Designing a minibinder against a Pichia CoA-binding domain-containing protein

The target is a CoA-binding domain-containing protein from Pichia.

Target sequence: MFFAPGRKYAVLGASTNRGKFGNKILRWYINHKLPVKPINPSAEEVEGVKAYPTLNKYIEDLSISDEPIGVSVVTPPQVSFEMFKEVLEKRNADKIASIWFQPGSFDSKVVKYVIEKLGVSKDSVISNNDCILVSGEGKLRDEI

Starting binder sequence: QNFYEEFENLSEEEKEKILQKHKEKYKKNGELSSMEEFQLYMILEKRYGKPPNKEEIIKLLLKQ

Here is the predicted structure of the unmutated complex.
Amino acid sequence: MFFAPGRKYAVLGASTNRGKFGNKILRWYINHKLPVKPINPSAEEVEGVKAYPTLNKYIEDLSISDEPIGVSVVTPPQVSFEMFKEVLEKRNADKIASIWFQPGSFDSKVVKYVIEKLGVSKDSVISNNDCILVSGEGKLRDEI
Amino acid sequence: QNFYEEFENLSEEEKEKILQKHKEKYKKNGELSSMEEFQLYMILEKRYGKPPNKEEIIKLLLKQ
Repeated sequence: MFFAPGRKYAVLGASTNRGKFGNKILRWYINHKLPVKPINPSAEEVEGVKAYPTLNKYIEDLSISDEPIGVSVVTPPQVSFEMFKEVLEKRNADKIASIWFQPGSFDSKVVKYVIEKLGVSKDSVISNNDCILVSGEGKLRDEI
Repeated sequence: QNFYEEFENLSEEEKEKILQKHKEKYKKNGELSSMEEFQLYMILEKRYGKPPNKEEIIKLLLKQ
């Protein structure tokens, strides 16, 4: 399951441009009152929320009592692969509970990597071209 | 070559052809794939002026 009670979230590929999907998805989380952080290589904040340049930087800021996070991925497959490789290299794999790949953000290589190397349960990885903007409310209701 | 940029760069005429293709599929089969729903979301959000949910996508599609 992608959602869980008390889970915090990240948007990998969040954008300051409100016309881009990375921004719309961040705003979706905000509007549904889900705790979320934008991951963006250069922005200090997005939509009034503190941004982090990498997933590892966000993970390092989590308290010891925080549960593993859910990640919405908007970046191209090569970019998301390198980000998850960095997570593994820093020994932060156990901090990722679930991954939602938006349409266009995945290929077989990155999906295999997050399941086989990063160790995210197959049942917690969405890579079927579901978009959170379309299906997120229904999935949130079903899983929380 | 971002998927979203390629779709956003389509002309309104090309988007209308996609919309009508999906409308005809829905009328015939009673369902759409996740990718088809996502494409309709992108078109209809701009036409409707606010983000539609899944049920609204179908209602708006049938009015087109």

All structures and changes in binding described here are computed predictions, with none measured in the lab.

1. Q: What is the binder swap Tyr4Met predicted to do to binding? A: It leaves predicted binding about the same. In the binder's first helix, Tyr4 rests against target Phe21 and hydrogen-bonds to the backbone of target Pro103. Methionine keeps the Phe21 contact but has no hydroxyl for the hydrogen bond, which suggests that this bond adds little. The starting design remains the baseline, the best design so far, on which each mutant is built and against which it is judged.

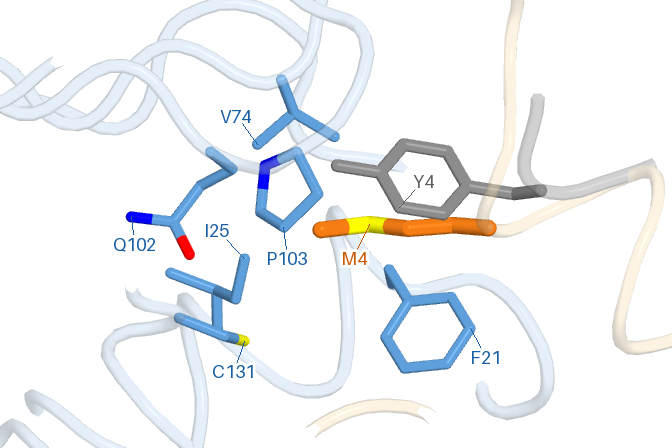
Tyr4Met, with the old side chain in gray, the new one in orange, and target residues including Phe21 and Pro103 in blue. Here and below, any dashes link polar atoms that lie close in one sampled model; the text counts only contacts that most of the models share.

2. Q: How does Lys46Gly affect the computed favourability of binding? A: It goes down sharply. Lys46, in the binder's third helix, has no lasting contact with the target, yet the mutant cannot be placed on the target with confidence. Contacts do not explain this, though flexible glycine may destabilize a helix that carries much of the interface. Lys46 stays.

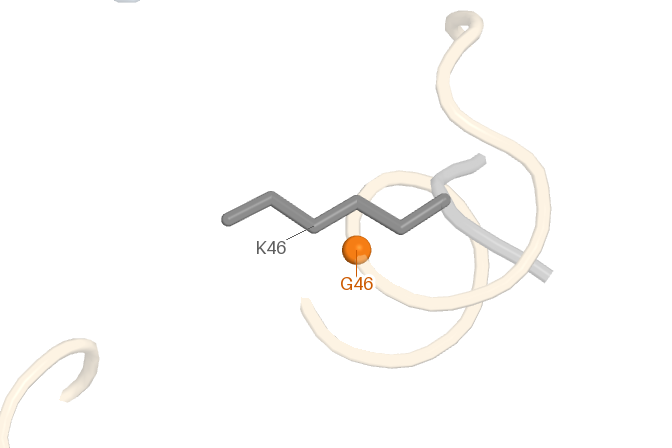
Lys46Gly, with no target residue near enough to be drawn.

3. Q: Is Lys17Glu likely to harm binding? A: No, it is predicted to be roughly neutral. Position 17 lies in the binder's second helix, where neither lysine nor glutamate steadily engages the target. That probably explains why even a reversal of charge is tolerated. The baseline is unchanged.

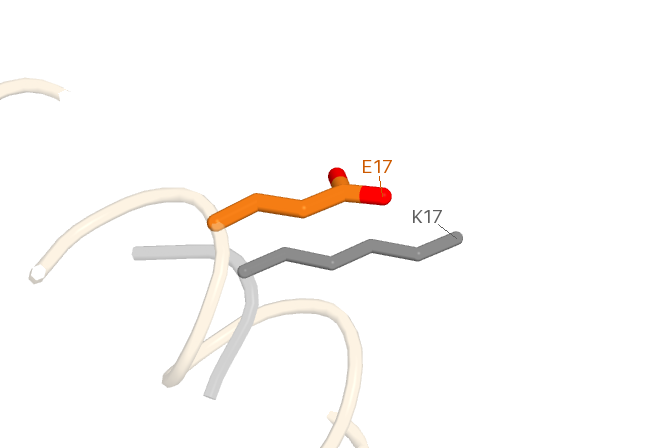
Lys17Glu, at a site with no target residue close enough to show.

4. Q: Is predicted binding preserved, improved or reduced after Phe38Trp? A: Reduced. From the binder's third helix, Phe38 nestles against target Phe21, Pro103 and Cys131, a nonpolar patch well suited to a phenyl ring. With tryptophan the binding arrangement is uncertain, so its contacts cannot be read. The larger double ring may simply not fit the space. Phe38 is retained.

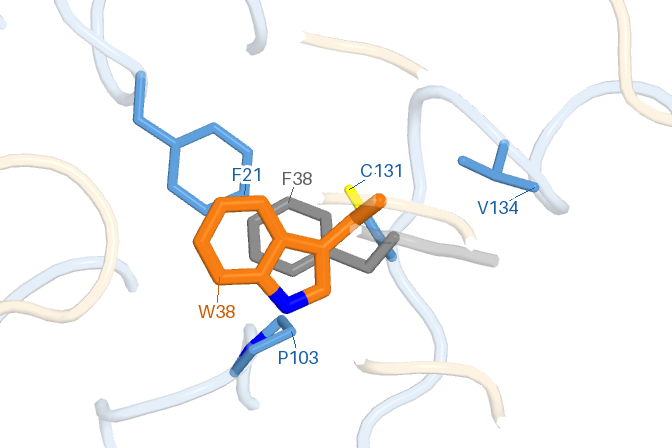
Phe38Trp among target Phe21, Pro103, Cys131 and Val134.

5. Q: What does Glu37Leu do to modelled binding? A: It enhances it. Both side chains at this third-helix position only graze target Val134, but elsewhere binder Tyr41 gains packing against target Phe21, and binder Asn53 gains a hydrogen bond to target Glu137. Replacing a charge beside valine with a nonpolar, helix-friendly residue may let the binder settle more snugly. This mutant becomes the baseline.

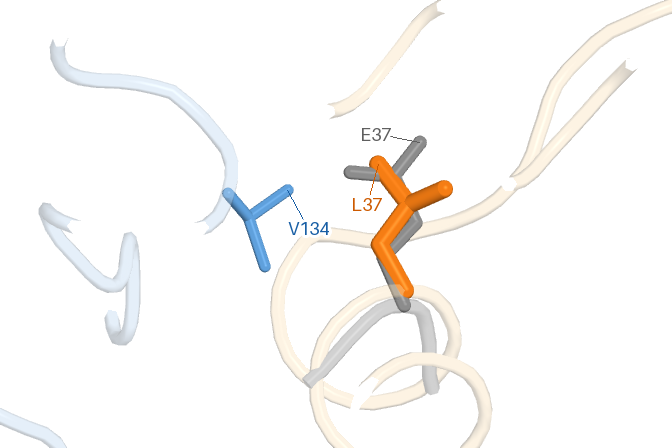
Glu37Leu beside target Val134.

6. Q: How is the predicted favourability of binding affected by Ile57Phe? A: It drops steeply. Ile57, in the binder's fourth helix, lies against target Val134, pairing one branched nonpolar side chain with another. The phenylalanine mutant has no dependable placement on the target. A plausible reading is that the rigid ring crowds either Val134 or the binder's own helices. The baseline keeps Ile57.

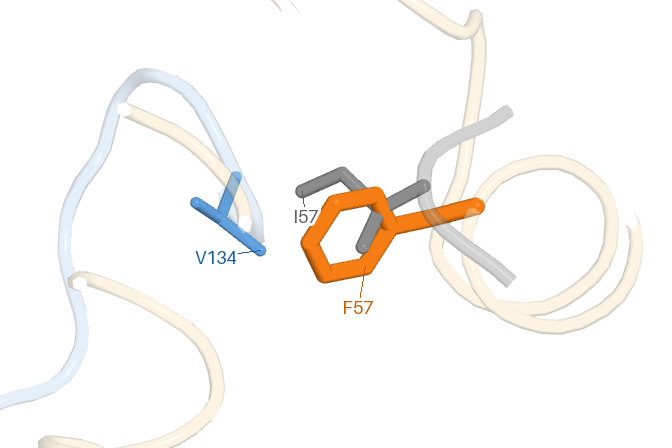
Ile57Phe next to target Val134.

7. Q: Is Glu45Lys expected to be harmful to binding? A: Yes, it is predicted to be very harmful. Glu45, in the binder's third helix, forms a salt bridge with target Lys24. After the swap, no reliable bound arrangement emerges. Lysine would put a positive charge opposite another, so attraction probably gives way to repulsion. The swap is dropped.

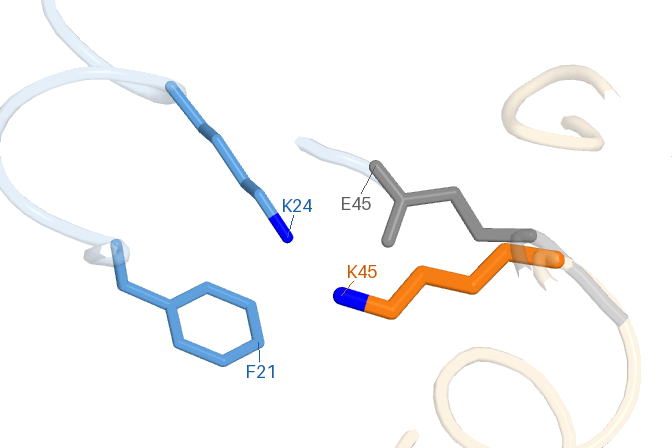
Glu45Lys with target Phe21 and Lys24.

8. Q: Is modelled binding preserved, improved or reduced following Ser34Gly? A: Improved. Early in the binder's third helix, Ser34 sits against target Asn129 and Asp130 and hydrogen-bonds to the latter. Glycine gives up that bond and only brushes these loop residues. The contacts do not account for the gain, but they suggest that the serine's hydrogen bond is dispensable. Ser34Gly joins Glu37Leu in the baseline.

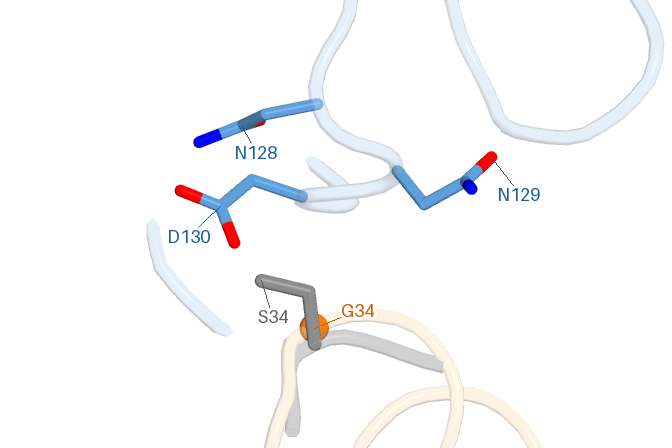
Ser34Gly beside target Asn128, Asn129 and Asp130.

9. Q: What effect does Asn53Met have on predicted binding? A: It impairs it severely. Asn53, in a binder loop, hydrogen-bonds to target Glu137. Methionine still lies against Glu137 but cannot donate a hydrogen bond, and binder Leu37 loses the packing on target Val134 that it has in the current baseline. The polar link may therefore help hold the neighbouring nonpolar contact in place. Asn53 stays.

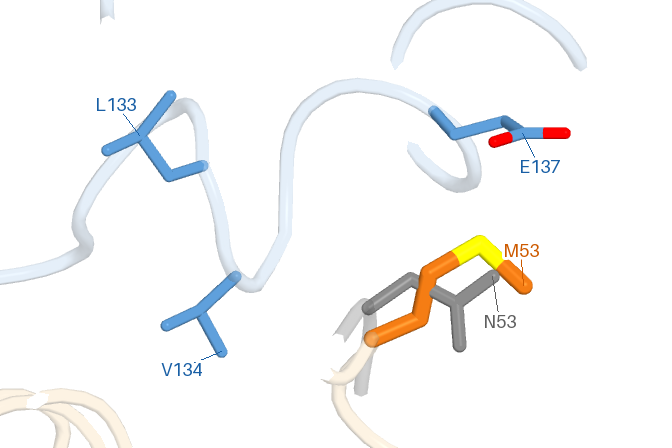
Asn53Met with target Leu133, Val134 and Glu137.

10. Q: What happens to the computed favourability of binding with Leu37Phe? A: It goes down. Leucine and phenylalanine both press against target Val134 from the binder's third helix, so no lost contact explains the decline. Since leucine also outperforms glutamate here, the site seems to prefer a nonpolar side chain of moderate size to either a charge or a broad ring. Leu37 is kept.

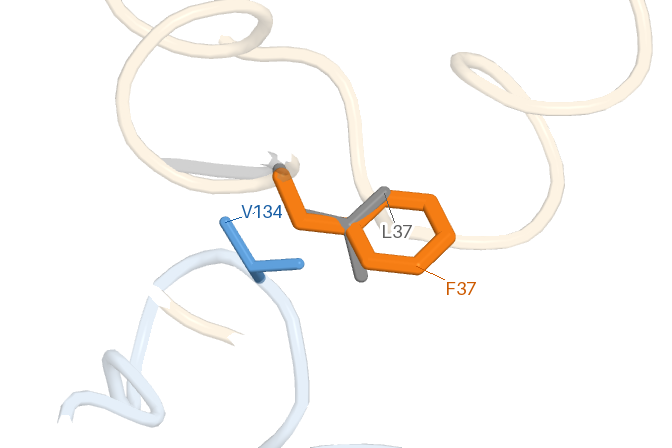
Leu37Phe beside target Val134.

11. Q: Is Met35Ile likely to harm binding? A: Yes, a large loss is predicted. Met35, in the binder's third helix, leans on target Asn129, and so does isoleucine, leaving the cause unclear from contacts alone. Methionine is long and flexible, whereas isoleucine branches close to the backbone and may follow the contour of the target loop less well. The baseline retains Met35.

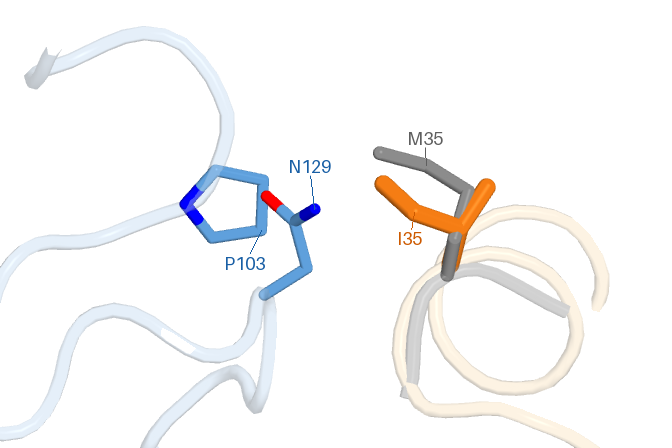
Met35Ile near target Pro103 and Asn129.

12. Q: Is predicted binding preserved, improved or reduced after Gly34Thr? A: Roughly preserved. Binder Gly34 only skims target Asn129 and Asp130. Threonine packs against Asp130 and hydrogen-bonds to the backbone of target Asn128, while binder Phe3 picks up contact with target Pro103. The added contacts bring no clear benefit. Because threonine is tolerated, small size alone is also unlikely to explain glycine's advantage over serine. Gly34 stays in the baseline.

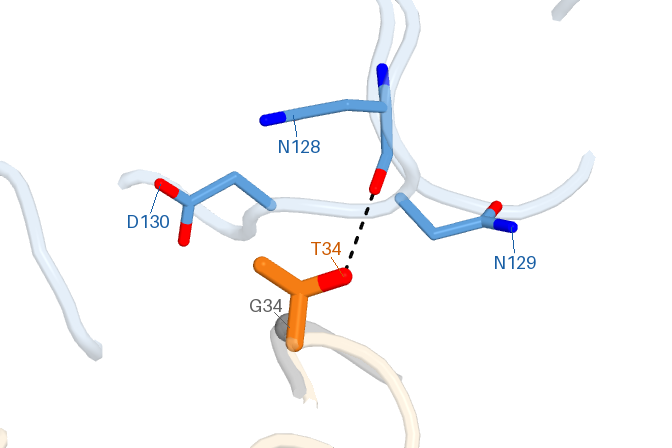
Gly34Thr with target Asn128, Asn129 and Asp130.

13. Q: What is Glu45Met expected to do to binding? A: It impairs predicted binding. The salt bridge from binder Glu45 to target Lys24 is replaced by a glancing touch. Methionine has a similar reach to glutamate but no charge, which suggests that filling the space is not enough and the negative charge matters. The swap is not carried forward.

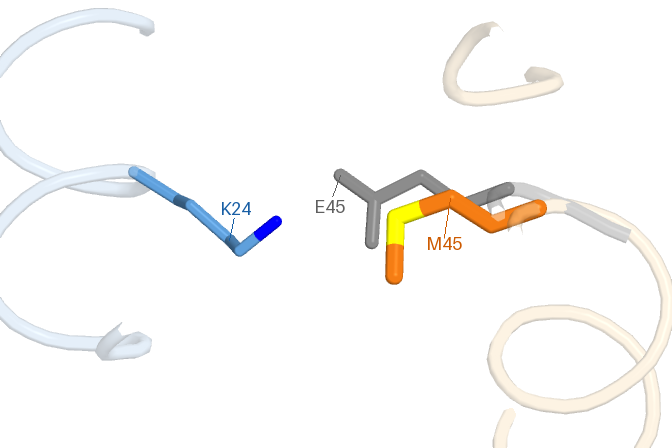
Glu45Met opposite target Lys24.

14. Q: How does Glu45Asp affect the modelled favourability of binding? A: It goes down. Aspartate still forms the salt bridge with target Lys24, so the presence of that bridge is not the whole story. Being one carbon shorter, it may reach the lysine only with poorer geometry, and it is generally less comfortable in a helix than glutamate. The binder keeps Glu45.

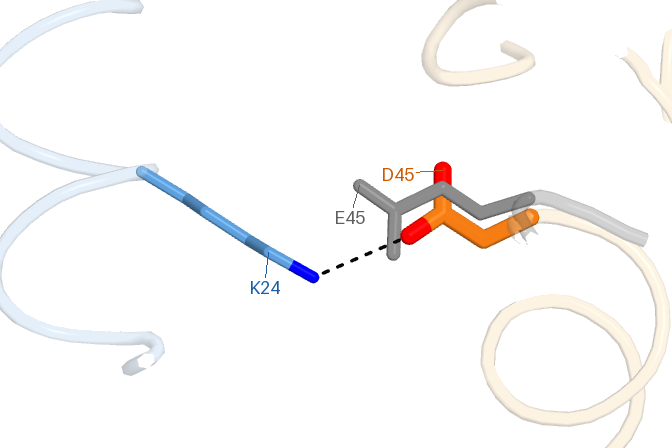
Glu45Asp opposite target Lys24.

15. Q: Is Tyr41Phe expected to be harmful to binding? A: No, it is predicted to be beneficial. Either ring reaches from the binder's third helix to target Phe21, Leu133 and Val134. These partners are all nonpolar, so removing the hydroxyl may spare the cost of burying a polar group. The gain comes even though binder Met42 loses its packing against target Phe21. Tyr41Phe is added to the baseline.

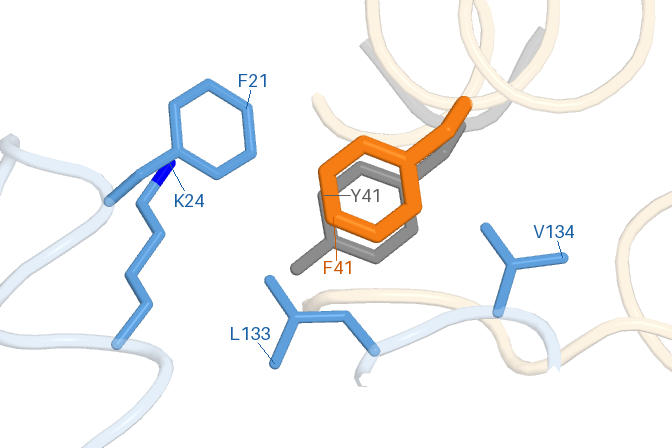
Tyr41Phe among target Phe21, Lys24, Leu133 and Val134.

16. Q: Is computed binding preserved, improved or reduced following Pro52Lys? A: Greatly reduced. Pro52, in a binder loop, lightly touches target Leu133 and Val134, whereas lysine grazes target Leu133 and Glu137. Binder Lys54 also loses its packing on Val134, and binder Lys50 comes close to the similarly charged target Arg27. Proline's rigidity probably holds the loop in a shape that avoids both problems. Pro52 stays.

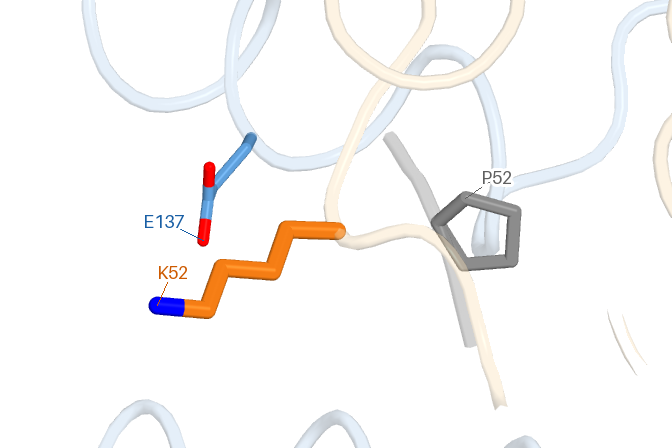
Pro52Lys near target Glu137, with the old binder superimposed on the new pose.

17. Q: What does Asn29Thr do to predicted binding? A: It leaves it essentially unchanged. Neither side chain at this position in the binder's second helix makes a persistent contact with the target. Exchanging one small polar residue for another here probably disturbs little, and the baseline keeps Asn29.

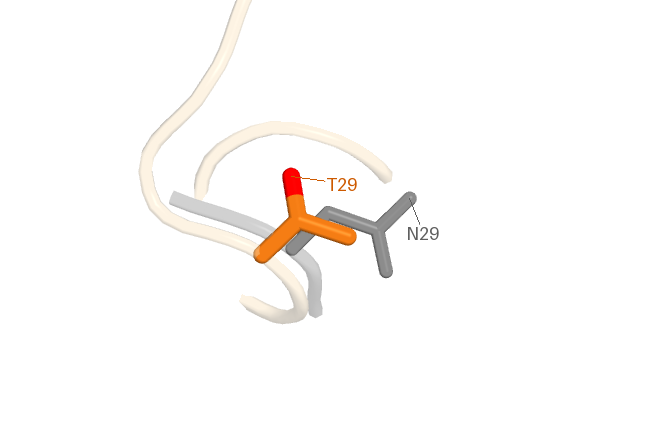
Asn29Thr, with no target residue close enough to appear.

18. Q: How is the predicted favourability of binding affected by Met42Leu? A: It is largely unaffected. In the baseline, Met42 of the binder's third helix makes only faint contact with target Phe21, while leucine packs against that ring. The closer contact may add little because binder Tyr4, Phe38 and Phe41 already engage Phe21. The swap is not adopted.

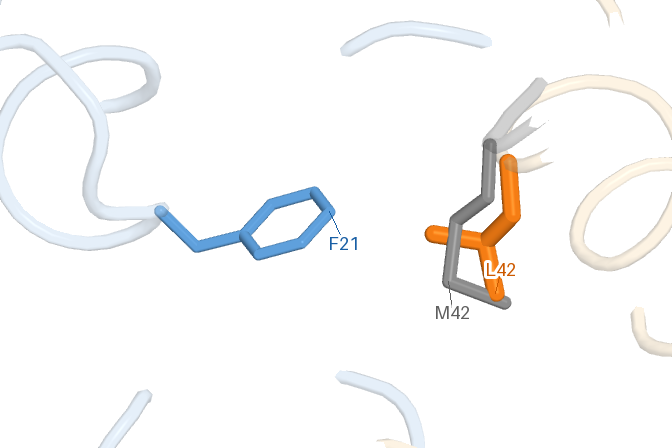
Met42Leu beside target Phe21.

The best design overall is Ser34Gly/Glu37Leu/Tyr41Phe. It is predicted to bind far better than the starting design, and its interface is modelled with confidence.

Final binder sequence: QNFYEEFENLSEEEKEKILQKHKEKYKKNGELSGMELFQLFMILEKRYGKPPNKEEIIKLLLKQ

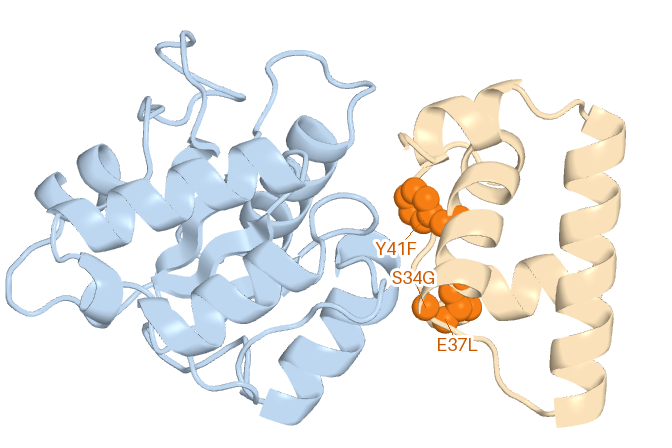
The whole final complex, with the target in pale blue, the binder in pale orange, and side chains that differ from the start as orange spheres.

The predictions favor a binder that covers target Phe21, Pro103, Cys131, Leu133 and Val134 with nonpolar side chains of suitable size. The binder's third helix does much of this, with leucine preferred at 37 and phenylalanine at 38 and 41. From the first helix, Phe3 rests on target Pro103 and Gly104, and Tyr4 meets target Phe21, although methionine serves about as well at 4. From the fourth helix, Lys54 and Ile57 close in on target Val134, with Lys54 adding a backbone-to-backbone hydrogen bond.

Around this patch, the predictions favor binder Glu45 opposite target Lys24, binder Asn53 hydrogen-bonded to target Glu137, and binder Met35 against target Asn129. At binder position 34, glycine does better than serine and about as well as threonine. Binder Lys46 and Pro52 are worth keeping despite little direct contact, probably because they support the binder's shape.

The changes to avoid, on these predictions, are bulkier rings at binder positions 37, 38 and 57, isoleucine at 35, methionine at 53, glycine at 46, lysine at 52, and a positive, neutral or shortened side chain at 45. Extra contacts at 34 and 42 bring no clear predicted gain, so this target appears to reward well-matched shape and charge more than added contact alone.